Tuning an antibody against CbpM

The target is CbpM, a chaperone modulatory protein from Thiomonas. Its binding site spans the acidic end of a helix and the following loop, which offers exposed backbone and mostly small side chains.

Target sequence: MNAPSNANAAPLVGVVLEEQIDITVDQVCALCRVERTQIVHLVEEGVIDPMQPASAVAQWRFSGEALARARRAVRLQRELELNPAAAALVLDLLDEIAALREALRR

Starting antibody Fv: VH: QVELVQSGAEVKKPGESLKISCKGSGYLSEKHIIGWVRQAPGKGLEWMGEILPYYGDTEYSPSFQGQVTISADKSISTAYLQWSSLKASDTAMYYCARRNRAVIYFTYWGQGTLVTVSS VL: DIALTQPASVSGSPGQSITISCTGTSSDIGAYSPVSWYQQHPGKAPKLMIYEDTMRASGVSNRFSGSKSGNTASLTISGLQAEDEADYYCSSYVSSLGIFVFGGGTKLTVL

Here is the predicted structure of the unmutated complex.
Amino acid sequence: MNAPSNANAAPLVGVVLEEQIDITVDQVCALCRVERTQIVHLVEEGVIDPMQPASAVAQWRFSGEALARARRAVRLQRELELNPAAAALVLDLLDEIAALREALRR
Amino acid sequence: QVELVQSGAEVKKPGESLKISCKGSGYLSEKHIIGWVRQAPGKGLEWMGEILPYYGDTEYSPSFQGQVTISADKSISTAYLQWSSLKASDTAMYYCARRNRAVIYFTYWGQGTLVTVSS
Amino acid sequence: DIALTQPASVSGSPGQSITISCTGTSSDIGAYSPVSWYQQHPGKAPKLMIYEDTMRASGVSNRFSGSKSGNTASLTISGLQAEDEADYYCSSYVSSLGIFVFGGGTKLTVL
């Protein structure tokens, strides 16, 4: 089954997983080695967002950036025993640290 | 660990105004929606509407449009349900409930606020 | 037409299985309109039991299961226990209108 708008466009160069926009919940589960309920809980607590507004889980699509964030959240939860809300806070702080470090390179 | 704490029971007369509140433990982020659900005595649940507190965006059930006002103060993680002129038929239990904007079900519920309107 | 129809009441004996139905239209209950189920004990707030037709909410016993066929969703409670006596509501999201709809509710009595 083909994504209609992307499949018929001119060839894309430099497509990376983090910039893909068609990652399903099942693919996130497989790549993160977690159950569907765990990904749904991350969405419920705002750790990651599907690209669709209020919709059925089966219709959810994630960006590569959301996938990367999910992988980091799952790792934090496993290693530090953080609930999803705590993982969301830690990830936001890490984003801020990365932004500050980038600013300092100037 | 999410907890929604609602304001206490109210006894009012027809024609009086009322504003009840729903405060979330923790923060109300840009992704979280607070809905209001009515339950008249002995009756079922009715979705009244909801608000996305960060942006102030509201949605109302057609049955309640123009009859109540839903508002929020994101700085204190609080949503409100307000009547300008209560009617006896507004006697009900009022629940708030929270969902992430991406899901279509309510994960957390407040304890309810009983509003009694009688002469 | 935006209405979810549930039986007013159902009953069962301890240990039995019971099923509560929730019937709507294709725009209320269909492939893209998942159903959720809420339990409400007298004087208490509703509690989410099932979401996305079949998924159990956190902490909910595996005695509770959900299913959907056509325009009818079902909540099944196996190994019925006294504490299951409560009101049960189905709910769906009508995306074309941006609203939620609840069924009329079903009172479960455990004999």
């Amino acid at each position: 089954m083909n994504a209609p708008s992307n499949a018929n466009a001119a060839p894309l160069v430099g497509v990376v997983l983090e910039e893909q926009i068609d990652i399903t919940v099942d693919q996130v589960c497989a790549l993160c080695r977690v159950e569907r309920t765990q990904i749904v809980h991350l969405v419920e607590e705002g750790v990651i967002d599907p690209m669709q507004p209020a919709s059925a889980v089966a219709q959810w699509r994630f960006s590569g950036e959301a996938l990367a964030r999910a992988r980091r959240a799952v790792r934090l939860q496993r290693e530090l025993e953080l609930n999803p809300a705590a993982a969301a806070l830690v990830l936001d702080l890490l984003d801020e640290i990365a932004a500050l470090r980038e600013a300092l390179r100037r | 660990q999410v907890e929604l704490v609602q304001s206490g029971a109210e006894v009012k007369k027809p024609g009086e105004s009322l504003k009840i509140s729903c405060k979330g433990s923790g923060y109300l982020s840009e992704k979280h929606i607070i809905g209001w659900v009515r339950q008249a005595p002995g009756k079922g649940l009715e979705w009244m509407g909801e608000i996305l507190p960060y942006y102030g965006d509201t949605e109302y059930s057609p049955s309640f449009q123009g009859q109540v006002t839903i508002s929020a103060d994101k700085s204190i993680s609080t949503a409100y349900l307000q009547w300008s002129s209560l009617k006896a038929s507004d006697t009900a239990m009022y629940y708030c409930a929270r969902r992430n904007r991406a899901v279509i079900y309510f994960t957390y519920w407040g304890q309810g606020t009983l509003v009694t309107v009688s002469s | 037409d935006i209405a979810l129809t549930q039986p007013a009441s159902v009953s069962g004996s301890p240990g039995q299985s019971i099923t509560i139905s929730c019937t709507g239209t294709s725009s209320d209950i269909g492939a893209y309109s998942p159903v959720s189920w809420y339990q409400q004990h007298p004087g208490k707030a509703p509690k989410l039991m099932i979401y996305e037709d079949t998924m159990r909410a956190s902490g909910v016993s595996n005695r509770f299961s959900g299913s959907k066929s056509g325009n009818t969703a079902s909540l099944t409670i196996s190994g019925l226990q006294a504490e299951d006596e409560a009101d049960y509501y189905c709910s769906s999201y009508v995306s074309s209108l941006g609203i939620f709809v609840f069924g009329g509710g079903t009172k479960l009595t455990v004999l």

The prefixes H: and L: mark the antibody's heavy and light chains, and target residues have no prefix. Numbering runs sequentially along each chain. All structures and outcomes here are computed predictions, untested in the lab. Each mutant is built on the best design so far, the baseline, and compared with it.

H:I104A trims a CDR-H3 isoleucine that rests against Ala54. Would the antibody be expected to bind better or worse?

Result: Worse, apparently. The mutant has no reliable pose, but alanine is probably too small to cover this part of the target's loop.

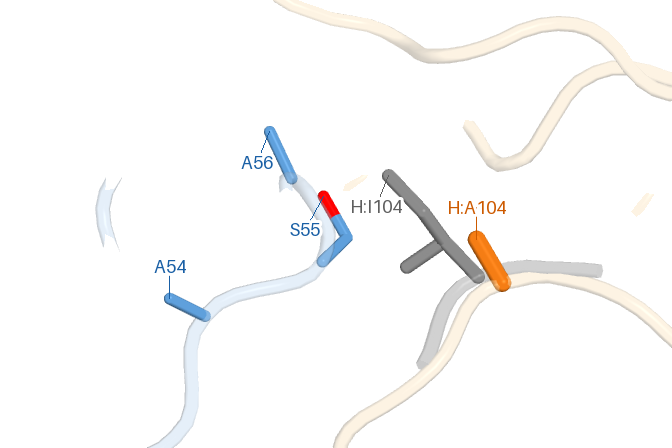
H:I104A beside Ala54, Ser55 and Ala56, with the old side chain gray, the new one orange and target residues blue. Dashes in these pictures mark polar contacts in a single prediction; a bond that most other predictions lack is treated as absent in the text.

H:N100D/H:I104L changes that same isoleucine and an asparagine that hydrogen-bonds to the Val43 backbone and touches Glu44. Is the predicted binder stronger or weaker?

Result: Much weaker, with no dependable placement. Aspartate may be repelled by the acidic helix, though the leucine could also contribute.

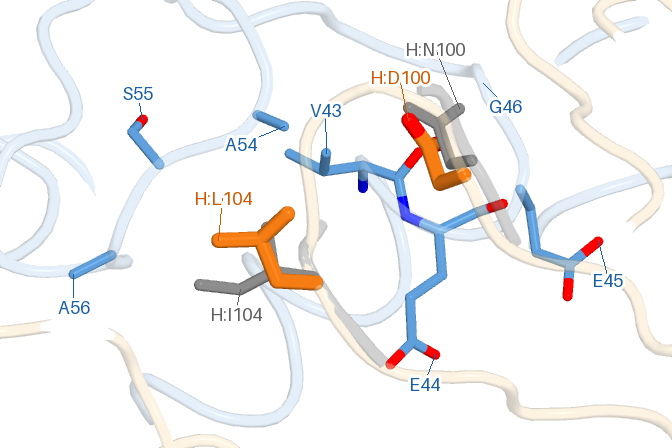
H:N100D/H:I104L laid onto the earlier pose, near Val43, Glu44 and Ala54.

L:E52V replaces a CDR-L2 glutamate that contacts Ala56 and Val57 and hydrogen-bonds to the latter's backbone. What is the predicted effect on binding?

Result: It is severely impaired, and the pose is uncertain. Valine's side chain cannot hydrogen-bond, which likely costs an anchor on the loop.

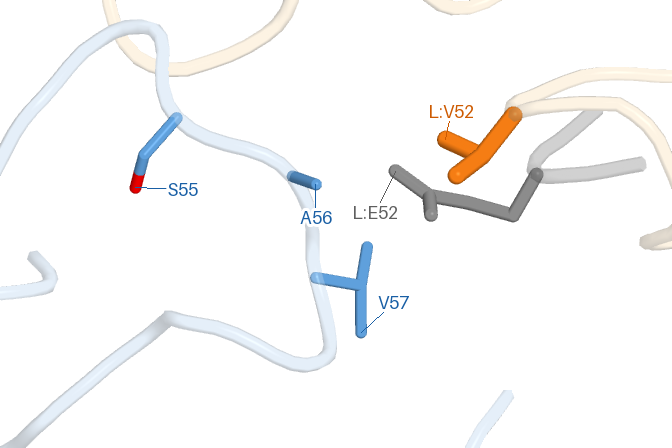
L:E52V beside Ser55, Ala56 and Val57.

H:H32Y/L:Y32W enlarges a histidine bonded to the Glu44 backbone and a tyrosine lying against Gln59. Would modelled binding be better or worse?

Result: Neither, it should be similar. H:Tyr32 bonds to the Glu45 backbone, L:Trp32 only grazes Gln59, and H:Ile104 reaches Ser55. H:Arg98 loses its salt bridge to Glu45, so gains and losses may cancel. The baseline stays.

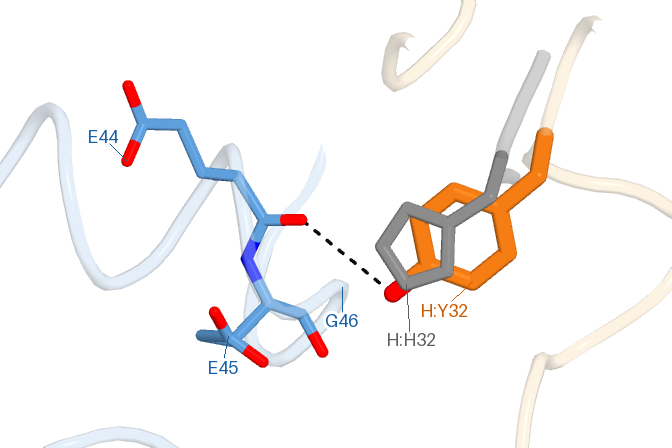
H:H32Y beside Glu44, Glu45 and Gly46.

H:K31N/H:I104L alters the isoleucine on Ala54 and a CDR-H1 lysine that bonds to the Gly46 backbone and forms a salt bridge with Asp49. Should we expect a stronger binder or a weaker one?

Result: A far weaker one, without a trustworthy pose. Losing the lysine's reach and charge is a plausible cause, but this pair cannot separate the mutations.

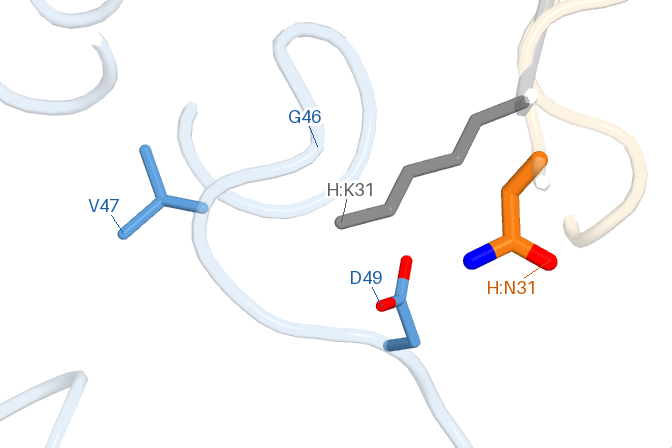
H:K31N beside Gly46, Val47 and Asp49.

H:N100Q lengthens the CDR-H3 amide that sits against Val43 and Glu44 and bonds to the Val43 backbone. What happens to predicted binding?

Result: It improves, and this becomes the baseline. Glutamine keeps those contacts and adds hydrogen bonds to Asp49 and the Ile48 backbone. H:Ala102 makes a backbone bond with Ser55, which H:Ile104 now touches. The extra reach seems to outweigh losing the H:Lys31 salt bridge and the contact between L:Met55 and Arg36.

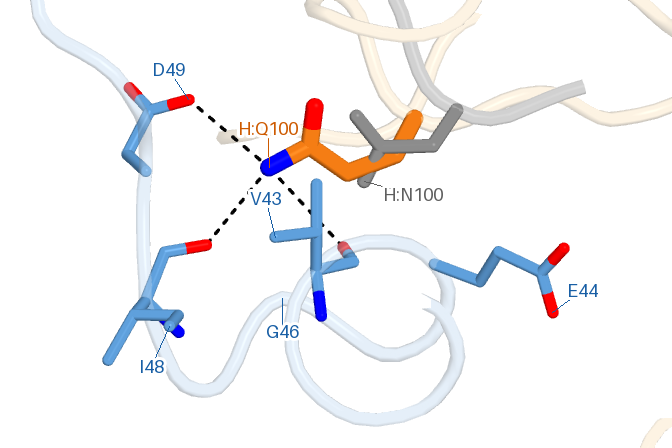
H:N100Q among Val43, Glu44, Gly46, Ile48 and Asp49.

H:K31N, now alone, shortens the lysine lying against Gly46 and Asp49. Is binding predicted to get better or worse?

Result: Much worse. Asparagine just brushes Asp49, and H:Tyr27 loses Ala88, Leu89 and Asp92, although L:Met55 gains Thr37. Even without a steady salt bridge, a long, positive side chain seems to suit this acidic spot.

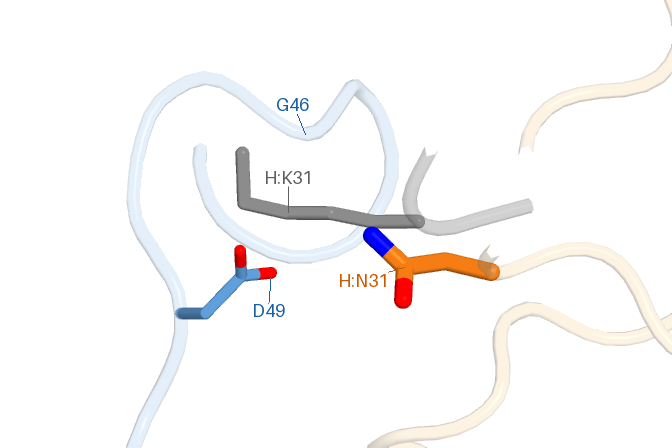
H:K31N beside Gly46 and Asp49.

H:K31S/H:I104K takes the lysine off Gly46 and Asp49 and puts another in place of the isoleucine on Ala54 and Ser55. Is the modelled binder stronger or weaker?

Result: Far weaker, with no convincing pose. Serine probably lacks the reach, while the new lysine has no obvious acidic partner. Either could be responsible.

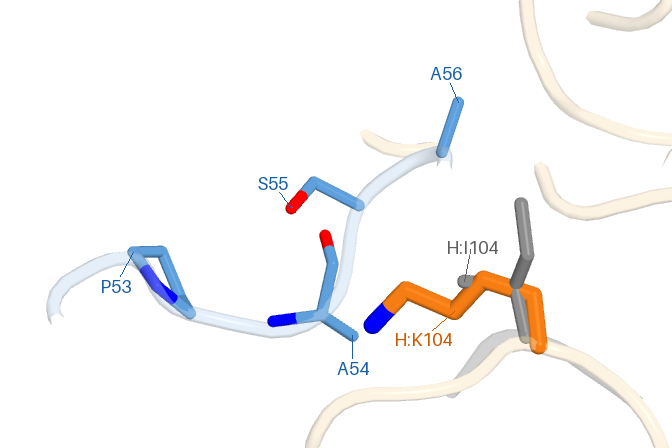
H:I104K laid onto the earlier pose, near Pro53, Ala54, Ser55 and Ala56.

H:Y54H/L:Y51V replaces a CDR-H2 tyrosine with no lasting target contact and a light-chain framework tyrosine that touches Val40. What is the expected effect on binding?

Result: It improves, and both mutations join the baseline. Neither new residue steadily touches the target, but L:Met55 now lies along Arg36, Thr37 and Val40, while H:Gln100 loses its Ile48 bond. The smaller valine may let the methionine settle onto the helix, though neither mutation is tested alone.

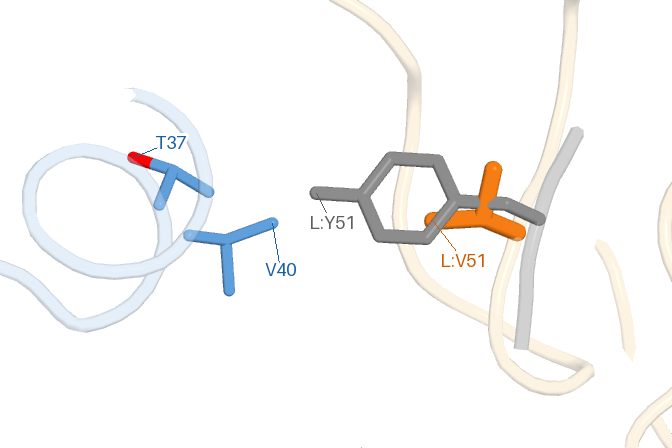
L:Y51V near Thr37 and Val40.

L:E52M swaps the glutamate that touches Ala56 and bonds to the Val57 backbone for a nonpolar residue of similar length. Would predicted binding be better or worse?

Result: Much worse. Methionine contacts Val57 and Trp60 but makes no hydrogen bond. H:Ala102 loses its Ser55 bond, L:Tyr93 leaves Ala54, and L:Pro34 shifts from Ala56 to Ser55, although H:Lys31 regains its salt bridge. Together with the valine mutant, this suggests that packing cannot replace the glutamate's polar grip.

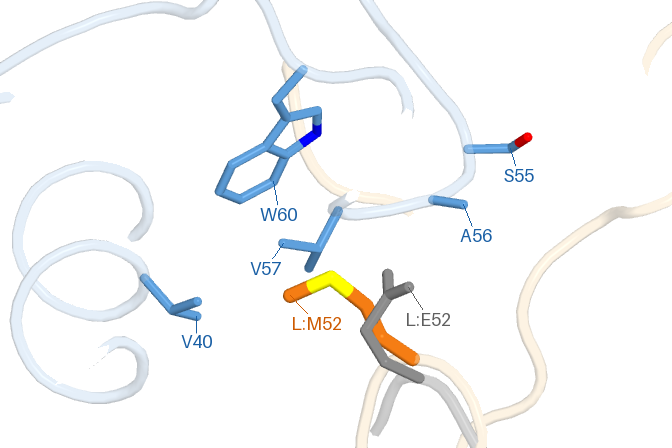
L:E52M near Ala56, Val57 and Trp60.

H:K31Y/H:V103F puts aromatic rings in place of the lysine on Gly46 and Asp49 and the valine on Trp60. Is this predicted to be a stronger binder or a weaker one?

Result: A weaker one. Tyrosine keeps the packing but loses the Gly46 bond. Phenylalanine spreads across Val40, Val43, Glu44 and Trp60, and CDR-H3 gains bonds to the target's backbone, yet H:Tyr105 lets go of Glu44 and H:Tyr108 stops leaning on Glu45. The ring may crowd its neighbours, or the lost lysine may dominate.

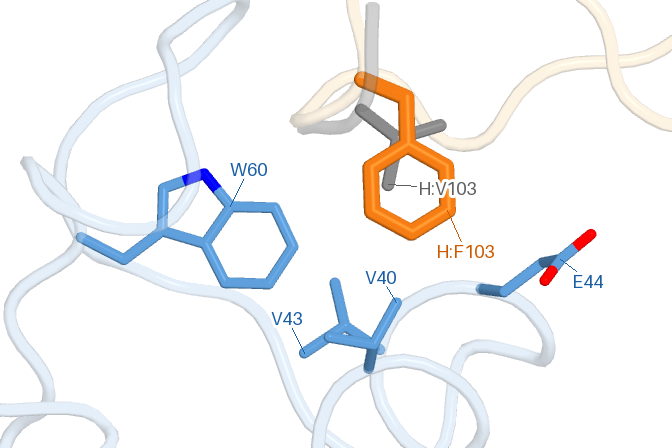
H:V103F among Val40, Val43, Glu44 and Trp60.

H:Y27A removes a CDR-H1 ring that rests on Ala88 and Leu89 and hydrogen-bonds to Asp92. How does computed binding respond?

Result: It hardly changes, and the baseline stays. Alanine makes no stable contact, H:His32 stops touching Glu45, and H:Gln100 loses its Val43 bond. These losses do not explain the tolerance, but the tyrosine's patch appears dispensable.

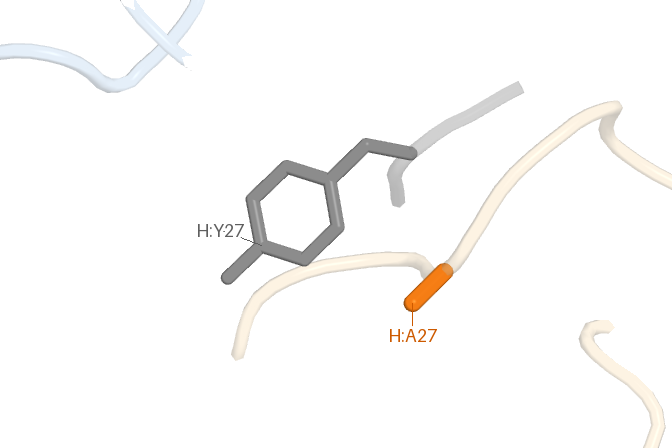
H:Y27A, with the old binder laid onto the new pose and no target residue near enough to draw.

H:H32F/H:V103I changes the histidine that bonds to the Glu44 backbone and touches Glu45, plus the valine on Trp60. Should we expect better or worse binding?

Result: Better, and both are carried forward. Phenylalanine stays against Glu45 without the hydrogen bond, isoleucine reaches Val43 and Glu44 as well as Trp60, and H:Lys31 recovers its salt bridge to Asp49. Modest growth at H:103 may fill space without crowding, though the credit belongs to the pair.

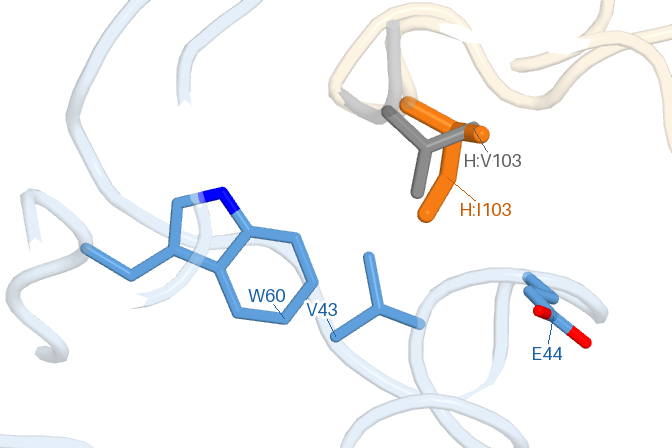
H:V103I beside Val43, Glu44 and Trp60.

H:Y105L/H:Y108H replaces the CDR-H3 tyrosines that lean on and hydrogen-bond to Glu44 and Glu45, respectively. What does that do to predicted binding?

Result: It impairs it greatly, leaving no reliable pose. Leucine has no hydroxyl and histidine is shorter than tyrosine, so the glutamates probably lose their partners.

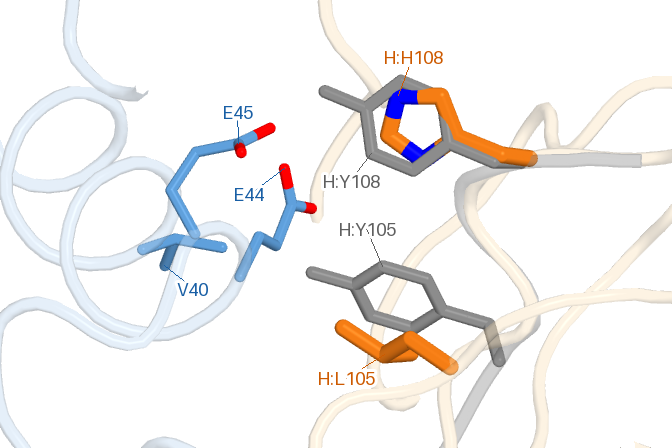
H:Y105L/H:Y108H near Val40, Glu44 and Glu45.

H:Q100K/H:I104N changes the glutamine that bonds to Asp49 and touches Val43, Glu44 and Gly46, along with the isoleucine on Ala54 and Ser55. Is the expected binder stronger or weaker?

Result: Weaker. H:Lys100 forms a salt bridge with Asp49 and keeps Gly46 but leaves Val43 and Glu44, while H:Asn104 only skims Ser55 and Ala56. H:Arg101 gains Pro53, but H:Lys31 loses its packing and its Gly46 bond. The lysines may compete, and thinner coverage of the loop could add to the cost.

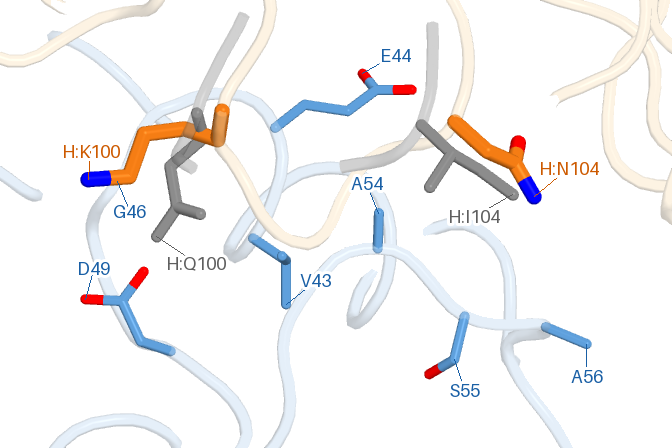
H:Q100K/H:I104N near Val43, Gly46, Asp49 and Ser55.

H:R101D/H:I104L reverses the charge of an arginine paired with Asp49 and reshapes the isoleucine on Ala54 and Ser55. Would the modelled antibody bind better or worse?

Result: Far worse. Leucine keeps the isoleucine's contacts. Aspartate makes a backbone bond with Ala54 but sits close to the equally negative Asp49, and H:Lys31 loses Gly46 and its salt bridge. Repulsion is the likeliest explanation, although every mutant containing H:I104L fares poorly.

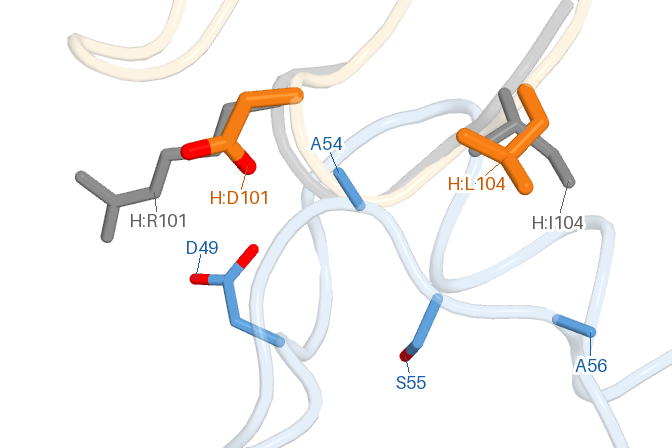
H:R101D/H:I104L near Asp49, Ala54, Ser55 and Ala56.

H:L28T puts a small polar residue in place of a CDR-H1 leucine with no persistent target contact. Any predicted effect on binding?

Result: Essentially none, presumably because threonine also stays clear of the target. The baseline is unchanged.

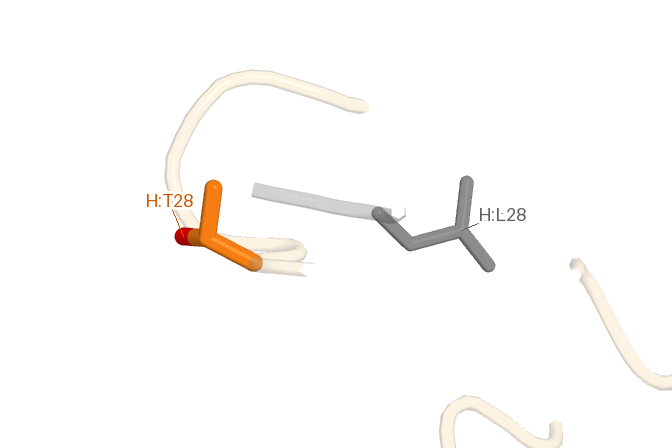
H:L28T, with no target residue near enough to draw.

H:Y105L/H:Y108Q again replaces the tyrosines bonded to Glu44 and Glu45, now with glutamine at H:108. Is the predicted binder stronger or weaker than the baseline?

Result: Much weaker, and its placement is unresolved. Glutamine can donate a hydrogen bond, but either it is a poor stand-in for tyrosine or the shared H:Y105L is too costly.

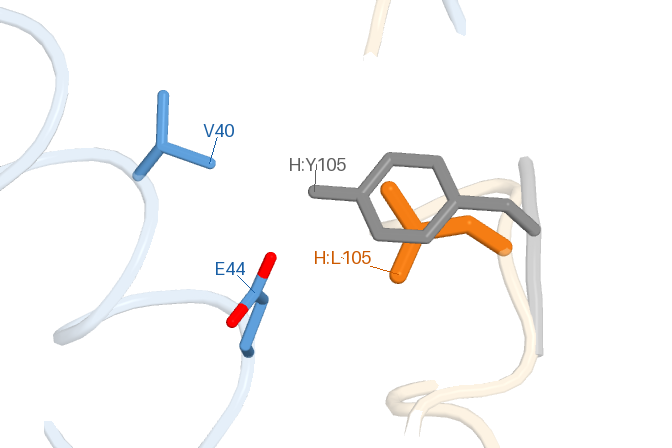
H:Y105L laid onto the earlier pose, beside Val40 and Glu44.

The best design overall carries H:H32F/H:Y54H/H:N100Q/H:V103I/L:Y51V. It has a confidently modelled interface and is predicted to bind far better than the starting antibody.

Final sequences: VH: QVELVQSGAEVKKPGESLKISCKGSGYLSEKFIIGWVRQAPGKGLEWMGEILPHYGDTEYSPSFQGQVTISADKSISTAYLQWSSLKASDTAMYYCARRQRAIIYFTYWGQGTLVTVSS VL: DIALTQPASVSGSPGQSITISCTGTSSDIGAYSPVSWYQQHPGKAPKLMIVEDTMRASGVSNRFSGSKSGNTASLTISGLQAEDEADYYCSSYVSSLGIFVFGGGTKLTVL

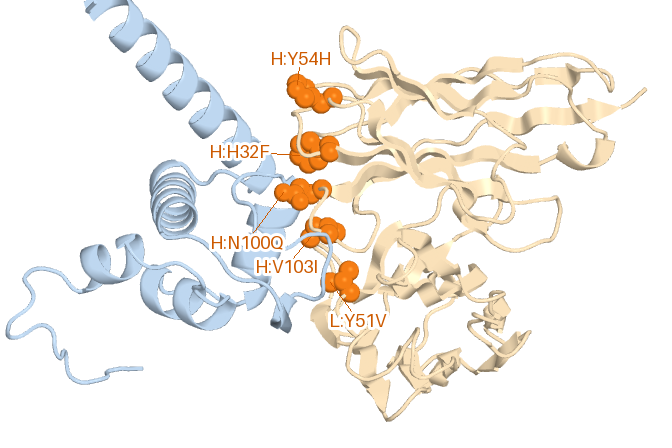
The final complex, with CbpM pale blue, the antibody pale orange and the side chains that differ from the start as orange spheres.

Against CbpM, the predictions favor positive charges and hydrogen-bond donors around the acidic residues. H:Lys31, H:Arg101 and H:Gln100 gather at Asp49, H:Tyr105 meets Glu44, and H:Tyr108 and H:Arg98 hold Glu45. A long, neutral amide at H:100 is the only gain traced to a single mutation.

They also favor branched nonpolar side chains, with H:Ile103 against Val43 and Trp60 and H:Ile104 over Ala54 and Ser55, plus a hydrogen-bond acceptor, L:Glu52, at the Val57 backbone. H:Phe32 and L:Met55 add packing along the helix, while H:27 and H:28 appear tolerant of change.

The changes to avoid are acidic residues at H:100 or H:101, nonpolar replacements for L:Glu52, shortening H:Lys31 or H:Ile104, and removing H:Tyr105 and H:Tyr108 together. Extra packing seems to help most when the main polar anchors stay in place.